A proline gives this site its character: it sits in a loop of the target, the epsilon chain of an alphaproteobacterial ATP synthase, where its rigid, greasy ring offers a flat surface for packing but no side-chain hydrogen bond. Around it lie leucines, a valine, a few small polar residues and several acids. The binder was a nanobody, a single antibody domain that reaches its target mainly through three loops, CDR1 to CDR3.

Target sequence: MSDLIKINIVTPLELLKSKETKMSVLPGSEGDLGVMSRHTPLMTLLNRGVIKLFDENNSLSDKIAVDGGVADISEEGITVLSERAEIIGSNSSNKQILEEKINDLNLKLKKPEIAEDKTLKDELEFLNFVLEKSN

Starting nanobody: EVQLVESGGGLVQAGGSLRLSCVASGITLSNRALAWYRQPPGNERDWVATIYEEITMYADSVKGRFTVSRDNAKNTLYLQMNSLEPEDTATYYCWDGQNKIWGQGTLVTVSS

Backbone model:
Amino acid sequence: MSDLIKINIVTPLELLKSKETKMSVLPGSEGDLGVMSRHTPLMTLLNRGVIKLFDENNSLSDKIAVDGGVADISEEGITVLSERAEIIGSNSSNKQILEEKINDLNLKLKKPEIAEDKTLKDELEFLNFVLEKSN
Amino acid sequence: EVQLVESGGGLVQAGGSLRLSCVASGITLSNRALAWYRQPPGNERDWVATIYEEITMYADSVKGRFTVSRDNAKNTLYLQMNSLEPEDTATYYCWDGQNKIWGQGTLVTVSS
Repeated sequence: MSDLIKINIVTPLELLKSKETKMSVLPGSEGDLGVMSRHTPLMTLLNRGVIKLFDENNSLSDKIAVDGGVADISEEGITVLSERAEIIGSNSSNKQILEEKINDLNLKLKKPEIAEDKTLKDELEFLNFVLEKSN
Repeated sequence: EVQLVESGGGLVQAGGSLRLSCVASGITLSNRALAWYRQPPGNERDWVATIYEEITMYADSVKGRFTVSRDNAKNTLYLQMNSLEPEDTATYYCWDGQNKIWGQGTLVTVSS
């Protein structure tokens, strides 16, 4: 019947992605982890990296950047909780939106009183990582 | 109509504990990202904790001291805050990621 496993990718702001996959490759803290149906239950920390989703034909169907987080693998599926995550798209409008966010952050950080804001610097670093992986 | 109402804030001495509640109406709590944020006086809102189903994540500044949980039967999100420090002084808000709705906030003041 179905050899698919569901993955949910969640940030503080939303349920970013929900999909049935043949395999999900997660950037685990101890190395990349491939998860398929009937994987042994596991909870692991994630590094900054890219989650790769593969369809029934073993073709890469989706890429999602995460900035660390935790993954819970259970009989119900995979839940990823990350402070920051972005869907990596290849179309020009997605890249344009990402570049506009980066430009806005760069402008904010040029102000001397804001230049040391760690939260904005961390967000900028993550968005640059996302842009790099979009190429 | 969807509403989130926080309560449980107040004045507490450093080292003390408080439990915040966020009662939801117009929604059920399952299958959505629910979060706590806080806004220190004169600052922007900072993320504190998130819960999705049974999985939780915390900001580094509160790990080990704060616990987020929920009670689906009471339609309530909780934040247990232990070992409070003056730097935890803020207005605390709950957030529903599905509907993009904030609560009105509850003030927590931690005195030294």

Numbering runs sequentially along each chain shown, not by an antibody scheme. The proline is Pro12. In the starting model, the binder's Trp47, Thr50 and Trp95 met it, Tyr52 and Ile55 covered the strand residues nearby, and Lys100 formed a salt bridge with the target's Glu14.

Structures and binding changes alike were computed by a model judging predicted interfaces; nothing was measured. Each variant was compared with the template, meaning the best design up to that point, and replaced it only by coming out ahead.

## Variant 1: Gln98 to Thr

The edit Gln98 to Thr, in CDR3, brought a predicted loss, so the template stayed as it was. Gln98 had made no steady contact with the target, and the model found no trustworthy placement for the variant. The contacts therefore do not explain the result.

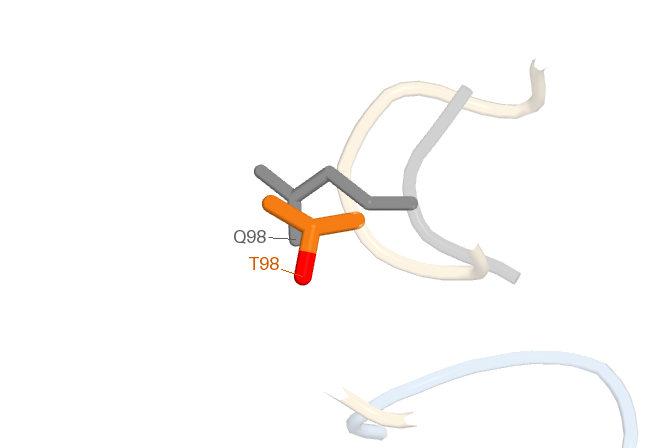
Close-up of Gln98 to Thr, with the old side chain in gray and the new one in orange; no target residue, which would be blue, is close enough to be drawn. These views use one predicted model apiece and draw its polar contacts as dashes; only those that persist from model to model count as bonds in the text.

## Variant 2: Ala33 to Ser and Lys100 to Tyr

With Ala33 to Ser in CDR1 and Lys100 to Tyr in CDR3, the variant was inferior by the score, and the template was kept. Both original residues had met the target's Glu14, Ala33 by packing and Lys100 by a salt bridge. Tyr has no positive charge to offer that acid, which may have contributed. The two edits came together, however, and the model could not place the variant reliably, so the loss cannot be divided between them.

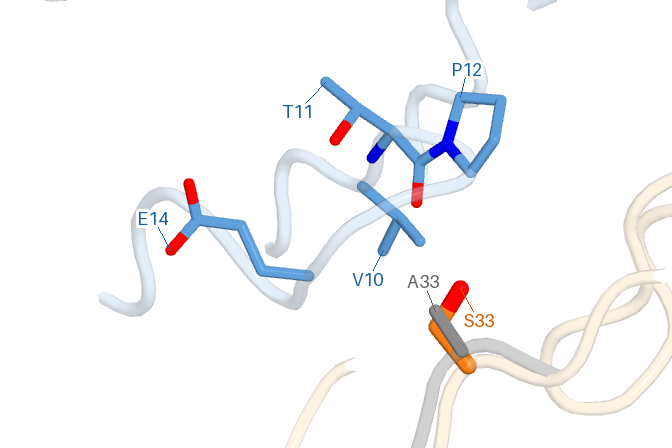
Close-up of Ala33 to Ser, laid onto the earlier design's pose, with target residues Val10, Thr11, Pro12 and Glu14.

## Variant 3: Asn31 to Lys and Ile55 to Glu

Asn31 to Lys in CDR1 and Ile55 to Glu in CDR2 together came out behind in the prediction, and the template did not change. Asn31 had only grazed the target's Leu15, whereas Ile55 had packed against Asp72, Thr79 and Leu81. An acid at position 55 would probably be unwelcome so near Asp72, since like charges repel. The variant had no dependable pose, and this pair alone cannot show which edit did the harm.

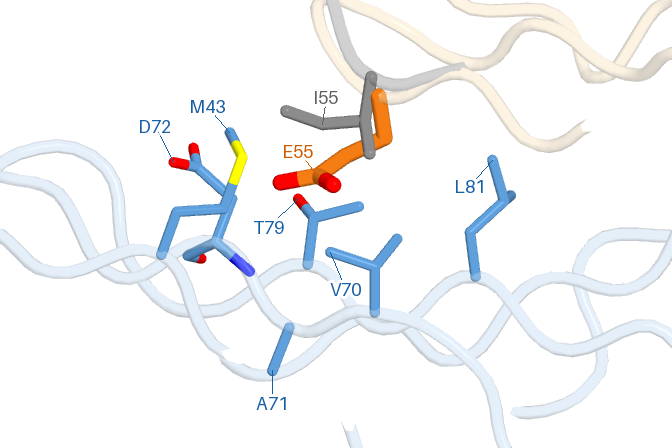
Close-up of Ile55 to Glu, laid onto the earlier design's pose, with target residues including Asp72, Thr79 and Leu81.

## Variant 4: Ile55 to Ala and Gln98 to Thr

Combining Ile55 to Ala with Gln98 to Thr gave a large predicted gain, and the variant became the new template. Ala55 still packed on the target's Thr79 and Leu81 but no longer on Asp72. Thr98, like Gln98, made no steady contact. Elsewhere, Ala33 lost its packing on Glu14 and Thr50 its packing on Pro12.

The interface thus improved in the prediction while listing fewer contacts, which the contacts themselves do not explain. Gln98 to Thr alone had been a loss in this same template, so the gain appears to depend on Ile55 to Ala, either by itself or in combination.

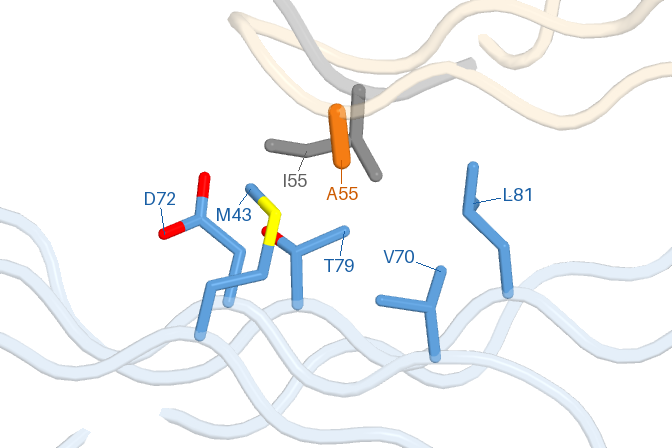
Close-up of Ile55 to Ala, with target residues including Asp72, Thr79 and Leu81.

## Variant 5: Tyr52 to Phe

For Tyr52 to Phe, in CDR2, the predicted effect was positive, and the edit was carried forward. The ring packed on the same four target residues as before: Asn8, Val10, Leu15 and Thr79. Ala33 also regained its packing on Glu14. The edit removes only a hydroxyl group, so a plausible reason is that a fully apolar ring better suits a patch containing Val10 and Leu15.

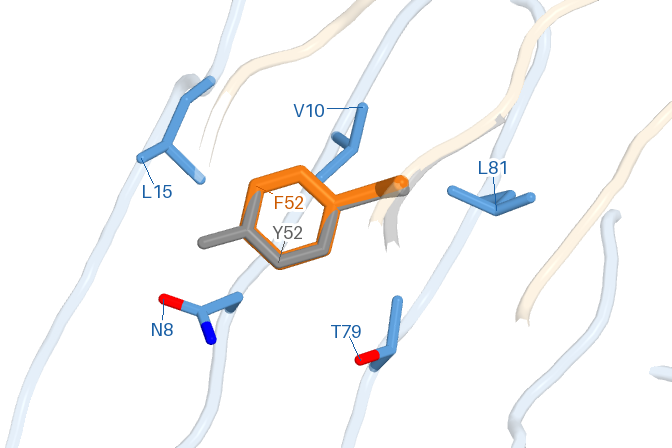
Close-up of Tyr52 to Phe, with target residues Asn8, Val10, Leu15, Thr79 and Leu81.

## Variant 6: Gly97 to His

Gly97 to His, in CDR3, was far inferior by the score, and the template stood. Gly97 had lightly touched the target's Leu13 and Glu14. Glycine has no side chain, so the likeliest difficulty is the added bulk of the imidazole ring. With no reliable pose for the variant, that remains an inference.

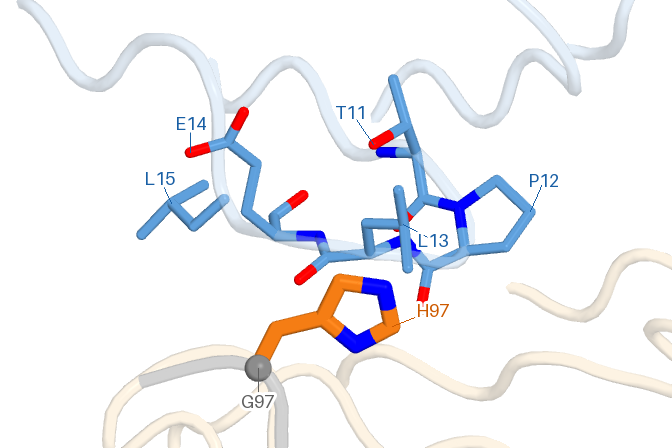
Close-up of Gly97 to His, laid onto the earlier design's pose, with target residues including Leu13 and Glu14.

## Variant 7: Ala55 to Gly

A large predicted loss followed Ala55 to Gly, and Ala55 was retained. Its methyl group had packed on the target's Thr79 and Leu81. Glycine removes that small apolar surface, which may be why the variant fared so badly; the model gave it no convincing placement.

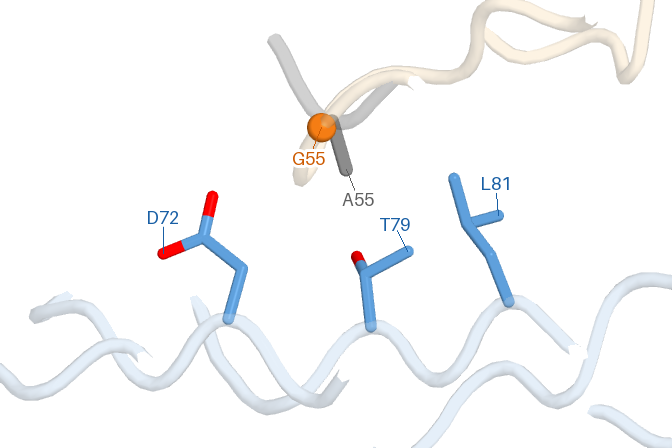
Close-up of Ala55 to Gly, laid onto the earlier design's pose, with target residues Asp72, Thr79 and Leu81.

## Variant 8: Ala35 to Val

Ala35 to Val, at the CDR1 end near the target's Pro12, came out far behind in the prediction, and the template was unchanged. Ala35 had made only slight contact with that proline. Valine is larger, and the extra bulk may not have been tolerated, although the uncertain pose leaves the cause open.

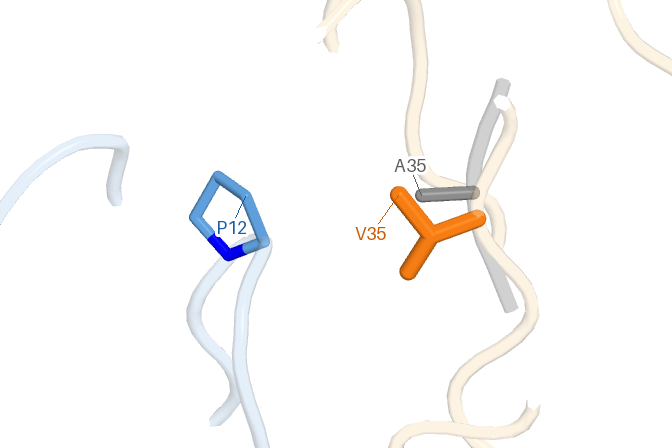
Close-up of Ala35 to Val, with target residue Pro12.

## Variant 9: Ala55 to Met and Gly97 to Asp

Ala55 to Met and Gly97 to Asp, made together, had a strongly negative predicted effect, and neither was kept. Ala55 had packed on the target's Thr79 and Leu81, while Gly97 had lightly touched Leu13 and Glu14. An acid beside Glu14 would be expected to meet repulsion, but Met55 also added length, and no confident placement emerged. The blame cannot be assigned to either edit.

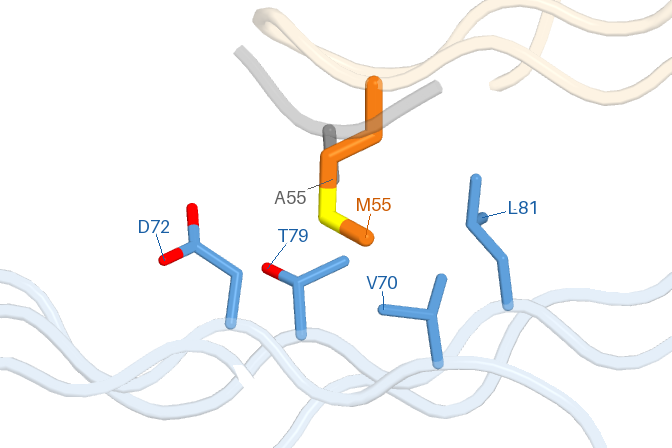
Close-up of Ala55 to Met, with target residues Val70, Asp72, Thr79 and Leu81.

## Variant 10: Thr50 to Asp

Thr50 to Asp, in CDR2, was another large predicted loss, leaving the template in place. Thr50 had made light contact with the target's Val10, Thr11, Pro12 and Leu81. Three of those four are apolar, so a negative charge probably lacked a suitable partner there. The model did not settle on a pose that could test the idea.

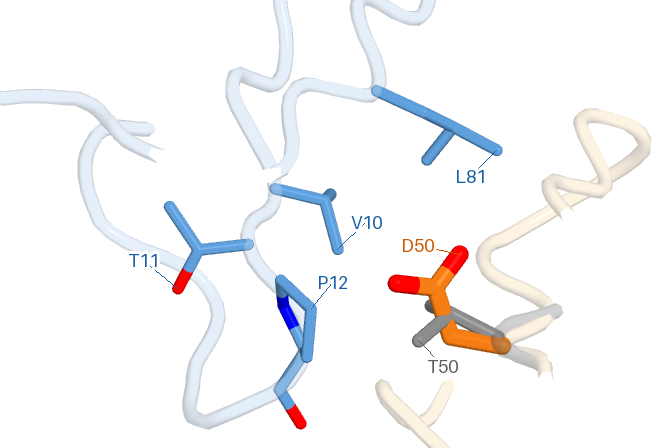
Close-up of Thr50 to Asp, laid onto the earlier design's pose, with target residues Val10, Thr11, Pro12 and Leu81.

## Variant 11: Trp95 to Phe

Trp95 to Phe, in CDR3, was inferior by the score, and the tryptophan stayed. Trp95 had packed on the target's Leu13 and hydrogen-bonded to the backbone of Pro12 and Leu13. Phe95 kept the packing but lost the hydrogen bonding, because its side chain is purely hydrocarbon. That loss is the likely reason for the result.

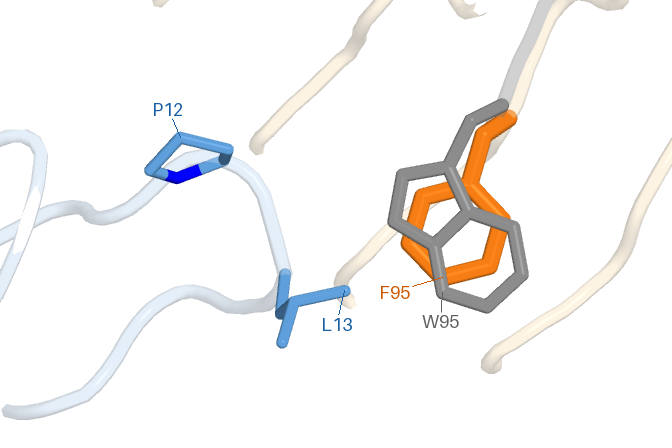
Close-up of Trp95 to Phe, with target residues Pro12 and Leu13.

## Variant 12: Met57 to Phe

Met57 to Phe, in CDR2, came out far behind in the prediction, and the template was kept. Met57 had packed on the target's Pro12, Leu81, Ser82 and Glu83. Phenylalanine is also apolar, so greasiness alone did not suffice; its bulkier, rigid ring may have fitted poorly. The variant's own pose was too uncertain to show how.

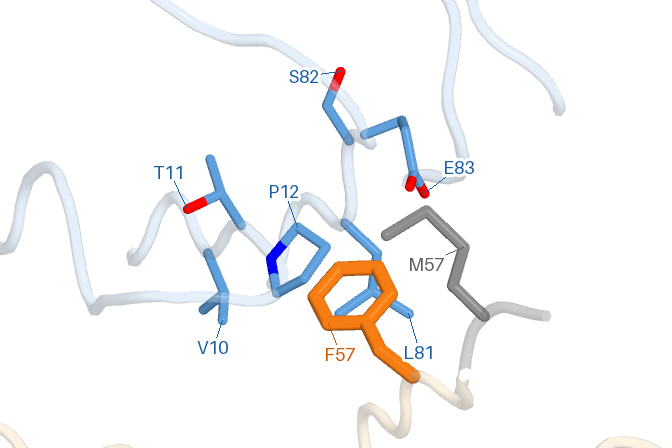
Close-up of Met57 to Phe, with target residues including Pro12, Leu81, Ser82 and Glu83.

## Variant 13: Ala55 to Glu

The predicted effect of Ala55 to Glu was strongly negative, so the template did not change. This time the model did give a usable picture. Glu55 packed on the target's Asp72, Thr79 and Leu81, and Met57 gained packing on Thr11. Yet the added contacts came with a negative charge close to Asp72, and repulsion between the two acids is the probable cost.

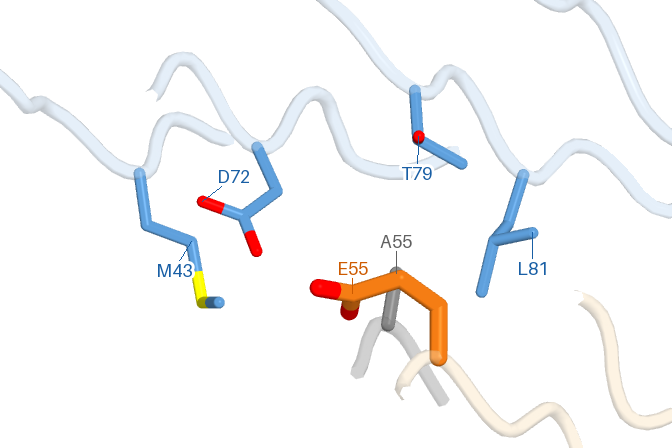
Close-up of Ala55 to Glu, with target residues Met43, Asp72, Thr79 and Leu81.

## Variant 14: Asn31 to Lys

Asn31 to Lys, now on its own, made essentially no difference in the prediction, and it was not carried forward. Asn31 had only grazed the target's Asn8 and Leu15, and Lys31 made no steady contact. Ala33 picked up packing on Leu15. A position so lightly engaged would be expected to matter little.

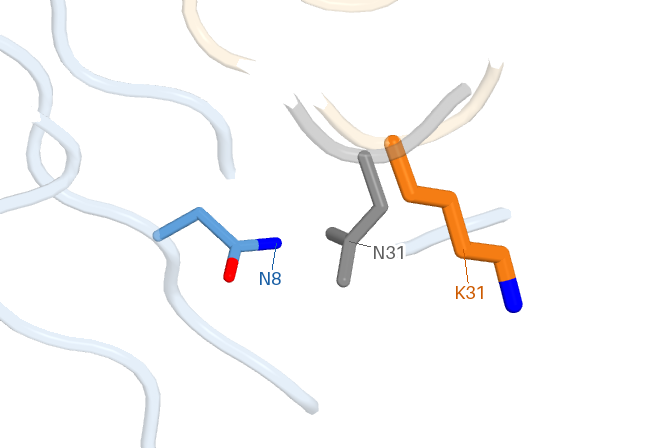
Close-up of Asn31 to Lys, with target residue Asn8.

## Variant 15: Phe52 to Glu

Phe52 to Glu produced a large predicted loss, and the phenylalanine remained. Phe52 had packed on the target's Asn8, Val10, Leu15 and Thr79. Glutamate replaces an apolar ring with a charge, a poor match for Val10 and Leu15, which probably explains the drop. No trustworthy pose was available for the variant.

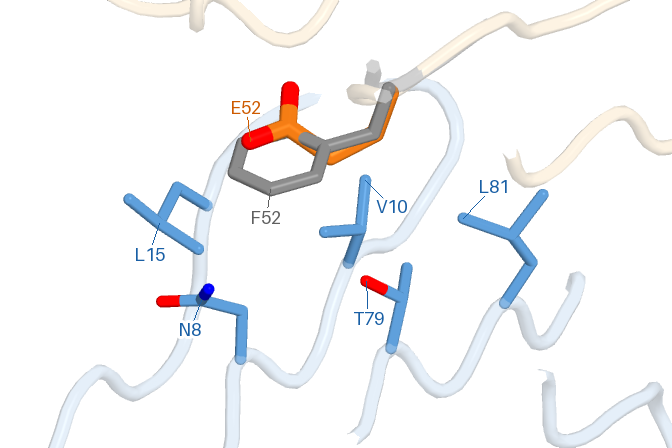
Close-up of Phe52 to Glu, laid onto the earlier design's pose, with target residues Asn8, Val10, Leu15, Thr79 and Leu81.

## Variant 16: Met57 to Leu

Met57 to Leu was superior by the score, a plain predicted gain, and it was carried forward. Leu57 kept the packing on the target's Leu81, Ser82 and Glu83 but gave up that on Pro12. Leucine preserves the apolar character in a more compact side chain, which may suit the site, though the contacts alone do not account for the improvement.

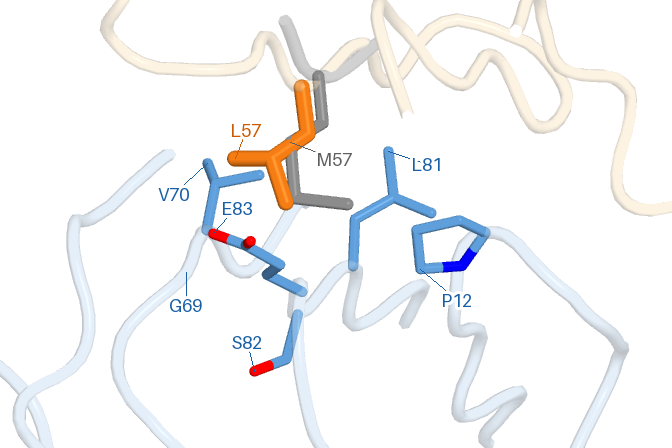
Close-up of Met57 to Leu, with target residues including Pro12, Leu81, Ser82 and Glu83.

## The final design

This last variant was the best overall. It differed from the starting nanobody by Tyr52 to Phe, Ile55 to Ala, Met57 to Leu and Gln98 to Thr, and was predicted to be far superior to it, with a confidently modelled interface.

Final nanobody: EVQLVESGGGLVQAGGSLRLSCVASGITLSNRALAWYRQPPGNERDWVATIFEEATLYADSVKGRFTVSRDNAKNTLYLQMNSLEPEDTATYYCWDGTNKIWGQGTLVTVSS

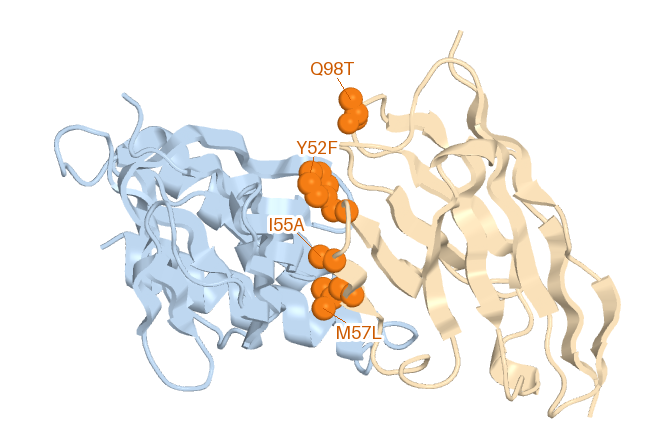
The whole final complex, with the target in pale blue, the binder in pale orange and the side chains that differ from the start as orange spheres.

## What this target wants from a binder

The predictions favor an apolar CDR2 face against the target's strands. Position 52 should carry an aromatic ring over Asn8, Val10, Leu15 and Thr79: Phe came out ahead of Tyr, and Glu far behind. Position 57 favors a compact, flexible apolar chain against Leu81, Ser82 and Glu83, with Leu ahead of Met and Phe far behind.

Position 55 favors a small apolar residue near Leu81. Gly was much worse than Ala, and so was Glu, which came close to Asp72. Larger apolar chains look less suitable, but Ile and Met were each compared with Ala only alongside a second edit.

Around Pro12, the predictions favor Trp95, which combines packing on Leu13 with hydrogen bonding to the loop backbone; Phe kept only the packing. Thr50 is better left uncharged, at least as far as Asp is concerned. Ala35 is best kept small, and Gly97 without a side chain, though Asp there was tried only in a pair.

Lys100 pairs with Glu14 in the final model, and keeping that positive charge is sensible, although its replacement was never tested alone. Position 31 seems permissive. The role of Thr98 remains unsettled: it lost on its own in the starting design, but was part of a pair that gained.

Above all, avoid placing acids beside Asp72 or against the apolar patch, and do not judge an edit by its number of contacts: here, some predicted gains came with fewer.